# Substitutions in a nanobody designed against a BppU N-terminal domain-containing protein

The target is a BppU N-terminal domain-containing protein, or possibly one domain of it.

Target sequence: MDEVQLTKGDSLNFIFEIEETKQDLESCFFTCVKNKGDTNYAFIKSLNNGIKKVKTTGNSVIYSVRVAPEDTKNLDGTEYFAELKIKIDNDVFTPFQIILKFIDSIYKGVV

Starting nanobody, numbered sequentially along the chain: QVKLEESGGGLVQAGGSLRLSCAASGSTSSIFVMGWFRQAPGKEREFVADIDFLIDETYYADSVKGRFTIYRDNYKNTVYLQMNSLKPEDTAVYYCNAQDYKRNKRYWGQGTQVTVSS

Backbone model:
């Protein structure tokens, strides 16, 4: 499971690509929880609420995801689990899962 | 390697305006988000504004909405922050930030001082 490090209150943006389709997603959720199996989300993103289509290219569709500063600035933990779920052709997939590791905002970024 | 160079900071009276610029140079082809954060003495760094180049969307902190405008140069990896109706509480070092979707990296500038006198 890949790890992403950031400071609470920073934005996090990434893209993902759905290969071998020109069809738009029926639904899409990027969900973050403190503990695996939690029923309460730390935050959740969805289509047109933090997730937007960028374009269709050849046989792929590309989406952009934004975790906003307000999604993370008040979190009290340091390690969270997030996953992307998508629905297409009435099928549900989980393309990836990541660990979000939060560090304090006392240092200046990456150089 | 990506380098960010801020400019446009300075001293201004309350109610005045400044425009910040941030130019990205180096390996910039996959930079897709650029924006601004600020840090006042004794406070944590806070988000100000950014823009996503892939979907052409801008985002603002509530404290600056309606006063600040972020926009970019379509031909260069340069973003601008137009700051209007400045208040003493806007006094801070302003840092440019950029995000790279291929390298999964974030870049920060060295900062530019903005001082708003009453």

All structures here were modelled, so every effect on binding is a prediction rather than a measurement.

Round 1. Y59E+Y101P was predicted to bind much worse than the starting design, which remained the template. In the binder, Y59 of CDR2 had rested against target R66, and Y101 of CDR3 against target I15. The variant could not be placed reliably, so its contacts were unknown. Both substitutions removed an aromatic ring, and proline also restricts the backbone, but their effects could not be separated.

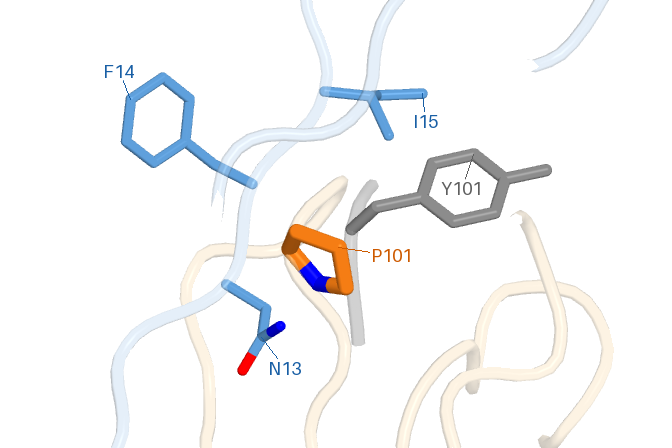
Y101P, laid onto the template's pose, is shown near target N13, F14 and I15, with the old side chain gray, the new one orange and target residues blue. Here and below, any dashes link polar atoms that lie close in one sampled model; the discussion ignores those that don't recur across predictions.

Round 2. Y107A performed about the same in silico, and the template was kept. Neither tyrosine nor alanine at this CDR3 position touched the target consistently, suggesting that the ring contributed little. The neighbouring binder residue R106 lost its salt bridge to target D10 without an evident penalty.

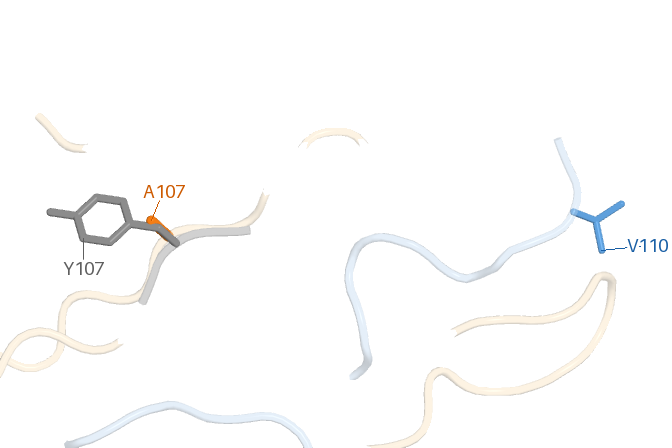
Y107A is shown with target V110.

Round 3. With R106D, the modelled interaction became much weaker. In the template, this CDR3 arginine formed a salt bridge with target D10 and a hydrogen bond to the backbone of target S11. Aspartate made no lasting contact. Since losing the bridge had been tolerated in round 2, the damage probably also came from losing the backbone bond or bringing a negative charge near D10.

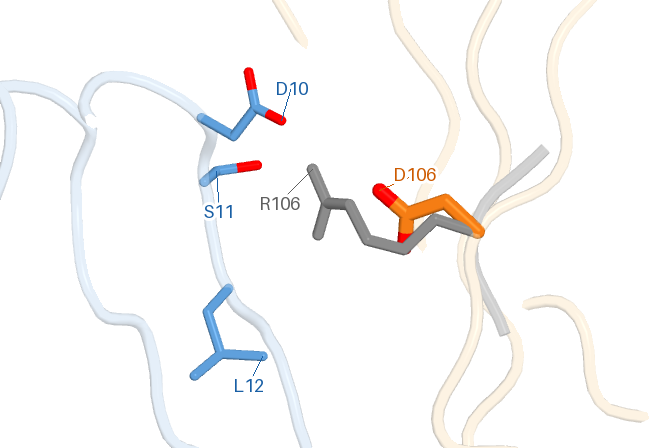
R106D is shown with target D10, S11 and L12.

Round 4. E57Y underperformed the template in silico. The CDR2 glutamate had both lain against target K52 and formed a salt bridge with it. Tyrosine preserved the packing but could not pair charges, which suggested that this lysine is better served by an acidic partner than by bulk alone.

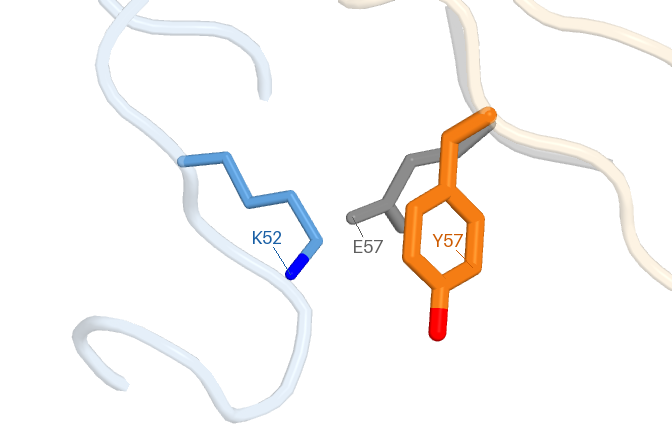
E57Y is shown with target K52.

Round 5. L54R+Y107N was predicted to bind far worse, and no dependable binding arrangement emerged. Binder L54, in CDR2, had made a hydrophobic contact with target V54, while binder Y107 had no regular partner. A charged arginine beside a valine was the likelier problem, given that position 107 had tolerated alanine, but neither substitution was tested alone.

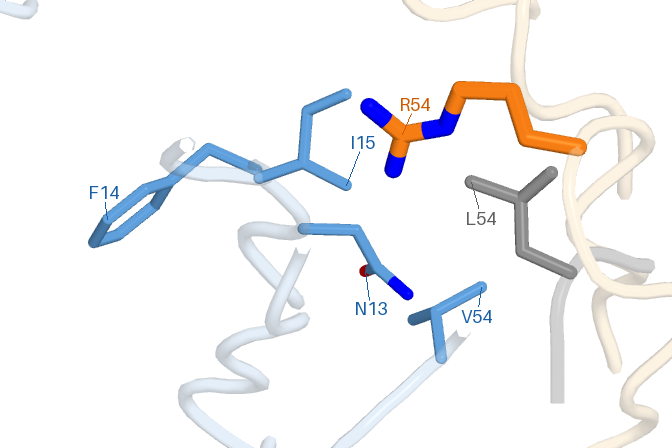
L54R is shown with target N13, F14, I15 and V54.

Round 6. E57T+R106L fell far behind the template in silico. Two salt bridges disappeared together: binder T57 only grazed target K52, and binder L106 left target D10 and scarcely reached S11. Target N13 also gained a hydrogen bond from binder D52 and lost one from binder Q99. The shorter, uncharged replacements appeared poorly suited to these charged sites, though each one's share of the loss was unknown.

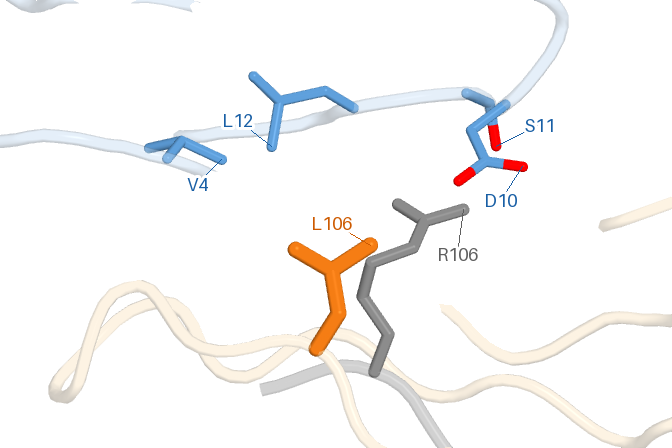
R106L is shown with target V4, D10, S11 and L12.

Round 7. D50S+Y59R made the modelled interaction much weaker, leaving the binder's position uncertain. Both CDR2 residues had engaged target R66, D50 through a salt bridge and Y59 through packing, and D50 had also hydrogen-bonded to target S11. Removing a negative charge while adding a positive one plausibly made this surface unwelcoming to the target's arginine.

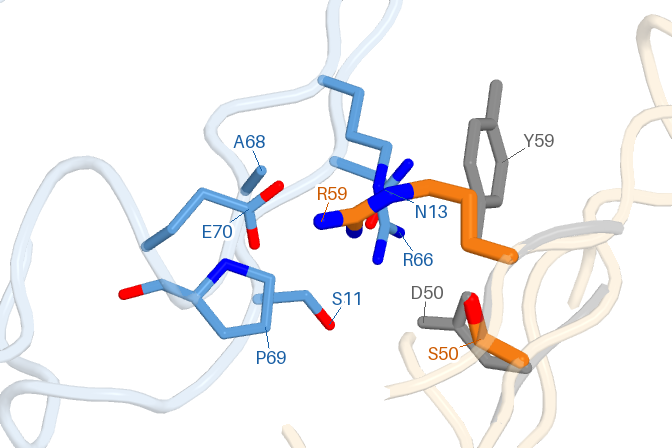
D50S+Y59R, laid onto the template's pose, is shown with target S11, N13, R66, A68, P69 and E70.

Round 8. D50S alone was also predicted to bind much worse, again without a trustworthy model of the complex. It was therefore enough to cause a large loss without Y59R. Serine can form hydrogen bonds, but it is shorter than aspartate and has no charge to offer target R66.

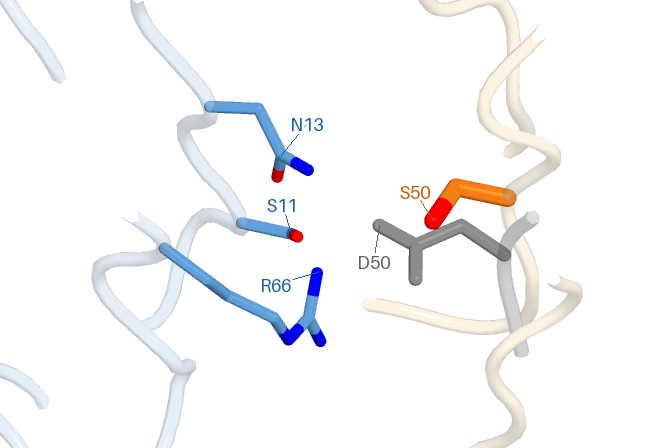
D50S is shown with target S11, N13 and R66.

Round 9. F32G+E57N underperformed by a wide margin in silico. Binder F32, in CDR1, had covered target N13, F14 and I15, and glycine held none of them. Binder N57 barely met target K52 and made no salt bridge. Elsewhere, binder D52 lost its hydrogen bond to target S64, while binder R106 gained packing against target D10. Either the missing ring or the missing charge could have driven the decline.

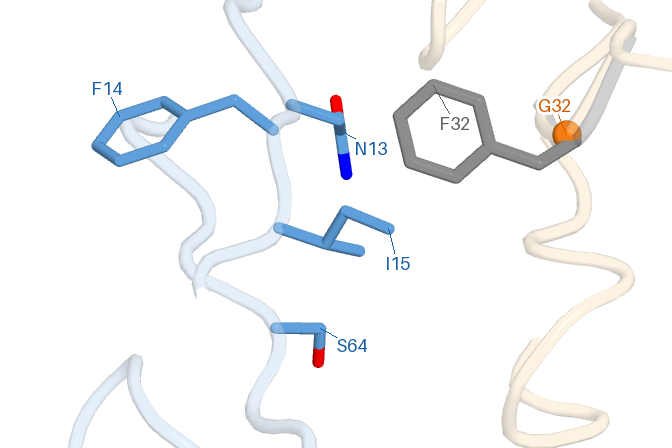
F32G is shown with target N13, F14, I15 and S64.

Round 10. For Y59V, the modelled interaction got weaker. The short, branched valine hardly reached target R66, where tyrosine had offered a broad, flat face. Hydrogen bonds from binder D50 to target S11 and from binder D52 to target S64 also vanished, although binder R106 gained packing against target D10. The ring may have helped seat the surrounding CDR2 residues.

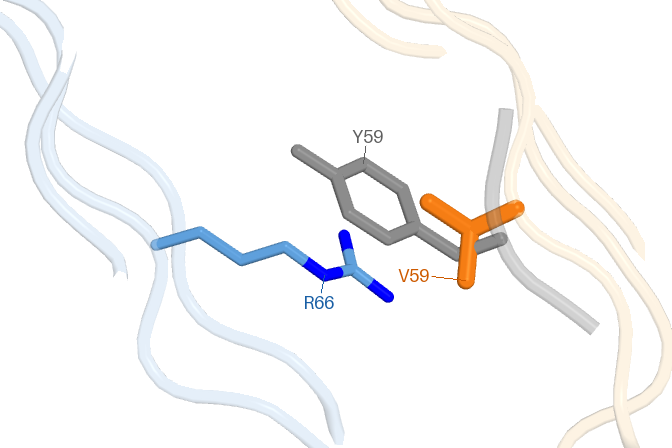
Y59V is shown with target R66.

Round 11. D52N+Y101I outperformed the template in silico and replaced it. Binder N52 kept the hydrogen bond to target S64, showing that this bond needed no charge, and binder I101 kept the hydrophobic contact with target I15. The new contacts lay elsewhere in CDR3: Q99 bonded to the backbone of target S11, and R103 formed a salt bridge with target D2 and leaned on target F14. The loop may have settled more favourably, but neither substitution could be credited individually.

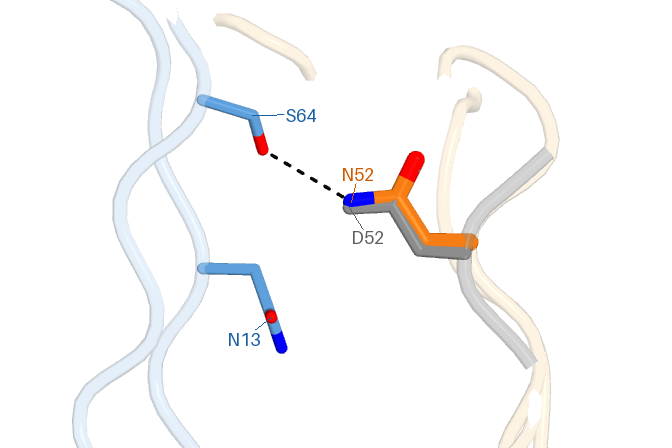
D52N is shown with target N13 and S64.

Round 12. Y59N was predicted to bind worse than the new template. Asparagine still lay against target R66, but binder D50 lost its hydrogen bond to target S11, and binder E57 its packing against target K52. Simply touching the arginine seemed insufficient, perhaps because a small amide covers less of it than a ring does.

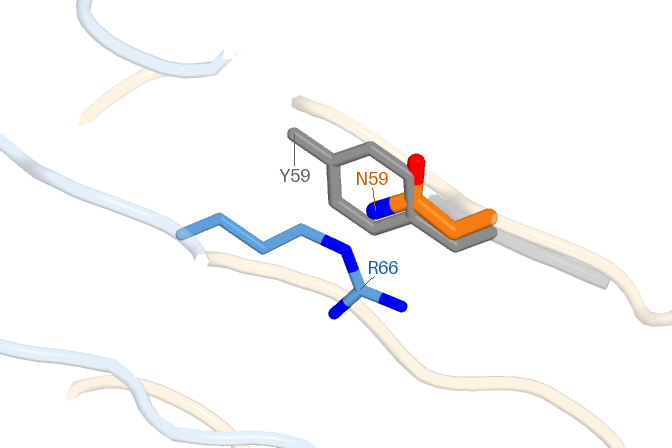
Y59N is shown with target R66.

Round 13. Y59H left the modelled interaction essentially unchanged and was not carried forward. Histidine maintained the contact with target R66, consistent with a preference for a flat ring here. Binder R103 gained contact with target I98, while hydrogen bonds from binder D50 to target S11 and from binder N104 to the backbone of target E3 were lost. Losing the D50 hydrogen bond was thus unlikely to explain round 12 by itself.

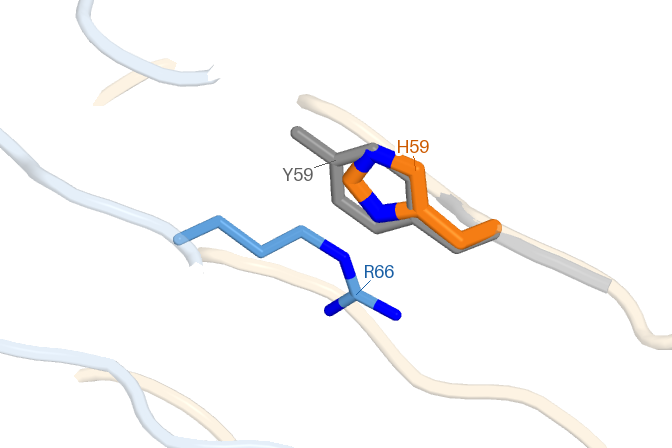
Y59H is shown with target R66.

Round 14. D50N was predicted to bind far worse, and the binder found no convincing position on the target. Asparagine has nearly the shape of aspartate and can still form hydrogen bonds, but it is neutral. Together with D50S, this pointed to the salt bridge with target R66 as the key contribution of position 50.

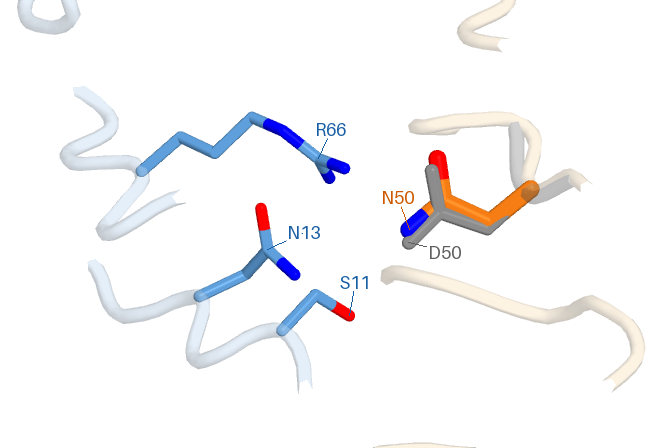
D50N, laid onto the template's pose, is shown with target S11, N13 and R66.

Round 15. F32P+Y59F underperformed in silico. Binder F59 still rested on target R66, whereas P32 gave up the contacts with target N13, F14 and I15. In the binder's CDR3, R103 lost hold of target D2 and F14, and N104 lost its bond to the backbone of target E3. The contacts made F32P the likelier cause, although an effect of removing the tyrosine hydroxyl could not be excluded.

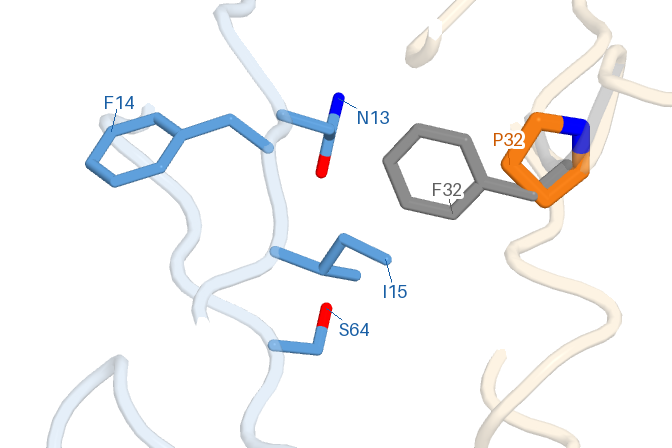
F32P is shown with target N13, F14, I15 and S64.

Round 16. With R103A, the modelled interaction got stronger, and this variant became the template. Alanine gave up the salt bridge to target D2 but still touched target F14, and binder N104 lost its bond to the backbone of target E3. In exchange, binder I101 formed a backbone-to-backbone hydrogen bond with target I15, and binder R106 gained packing against target L12. The small side chain probably let CDR3 lie closer to this target strand, a fit worth more than the charge pair.

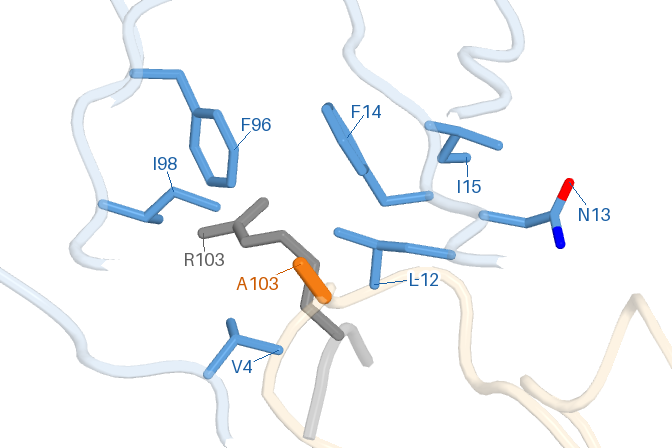
R103A is shown with target V4, L12, N13, F14, I15, F96 and I98.

Round 17. A103L+R106Y was predicted to bind worse than that template. Binder L103 touched target V4 as well as F14, and binder N104 also reached V4. However, binder Y106 only brushed target Q5 and L12, losing the arginine's bonds to D10 and S11. Hydrogen bonds from binder I101 to target I15 and from binder framework residue R45 to target T7 also disappeared. The added hydrophobic contact apparently did not compensate, though leucine's own effect remained unresolved.

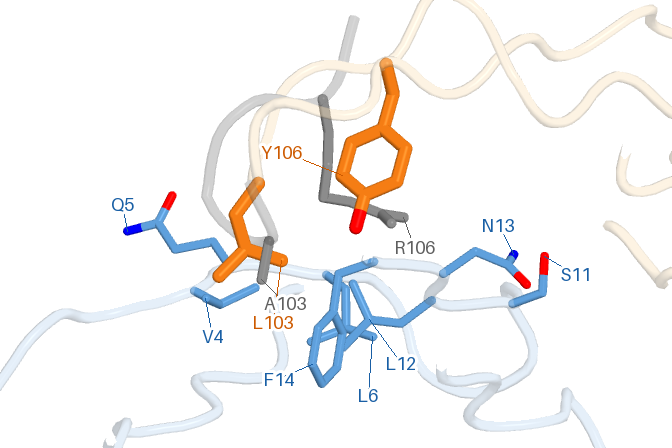
A103L+R106Y is shown with target V4, Q5, L6, S11, L12, N13 and F14.

Round 18. N52M underperformed severely in silico and yielded no reliable complex. Aspartate and asparagine at this CDR2 position had both hydrogen-bonded to target S64. Methionine is longer and largely nonpolar, so it probably failed to replace that bond and may have crowded the site.

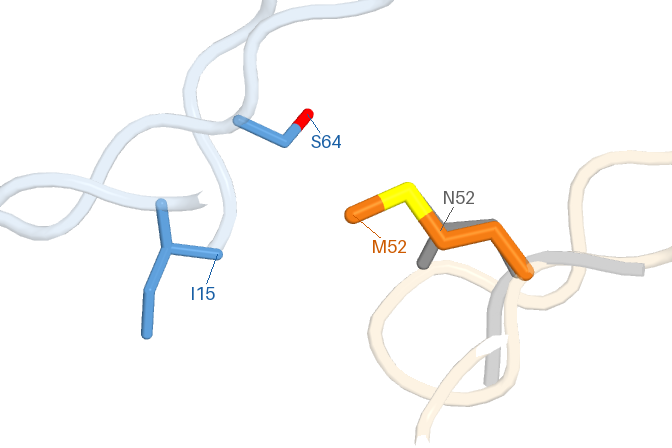
N52M is shown with target I15 and S64.

Round 19. Q99E weakened the modelled interaction. The CDR3 glutamine had hydrogen-bonded to the side chains and backbones of both target S11 and N13. Glutamate retained the N13 contacts but lost those to S11, plausibly because it lacks the amide's hydrogen-bond donor. The contacts from binder R45, I101 and A103 to target T7, I15 and F14, respectively, were also lost.

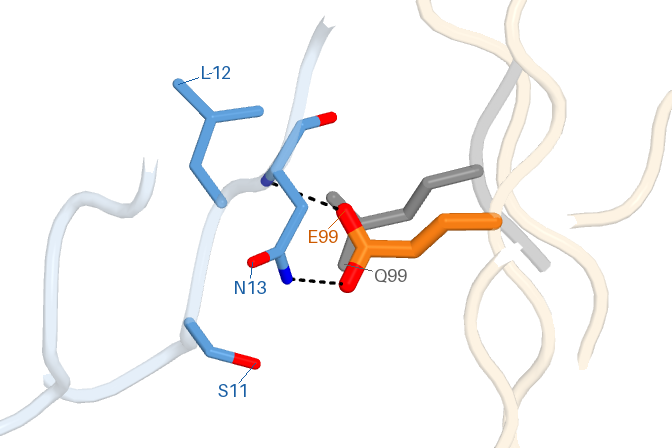
Q99E is shown with target S11, L12 and N13.

The best design was the round 16 template, carrying D52N+Y101I+R103A. It was predicted to bind much better than the starting nanobody, with a confidently modelled interface.

Final sequence: QVKLEESGGGLVQAGGSLRLSCAASGSTSSIFVMGWFRQAPGKEREFVADINFLIDETYYADSVKGRFTIYRDNYKNTVYLQMNSLKPEDTAVYYCNAQDIKANKRYWGQGTQVTVSS

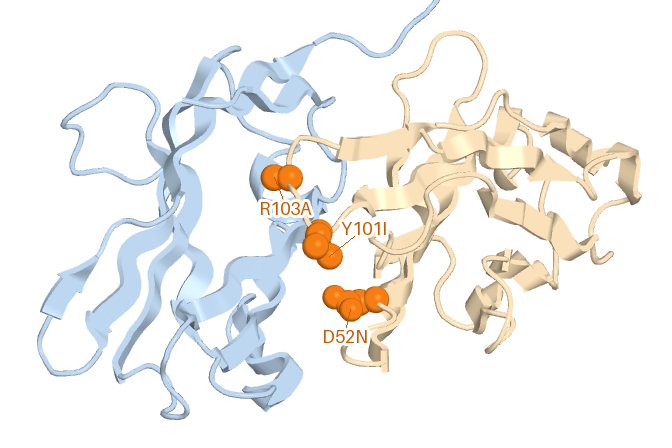
The whole final complex is shown with the target pale blue, the binder pale orange and the side chains that differ from the start as orange spheres.

Against this target, the predictions favoured a binder that answers the exposed charges: aspartate at 50 for target R66, glutamate at 57 for target K52, and arginine at 106 for target D10 and the S11 backbone. Around these, they favoured a ring such as tyrosine or histidine at 59 against target R66, a short polar residue at 52 for target S64, and glutamine at 99 for target S11 and N13.

Along the target strand from N13 to I15, the preferred binder had phenylalanine at 32, isoleucine at 101 and a small alanine at 103, while leucine at 54 met target V54. The support for positions 32, 54 and 101 came only from paired substitutions. Binder framework residues F37, R45 and F47 also touched the target but were never varied, and position 107 tolerated alanine.

The predictions argued against neutralizing binder D50 or E57, replacing R106, putting a small non-aromatic residue at 59, placing a long nonpolar one at 52, or making 99 acidic. Not every salt bridge deserved keeping: at 103, a small side chain was favoured over an arginine paired with target D2.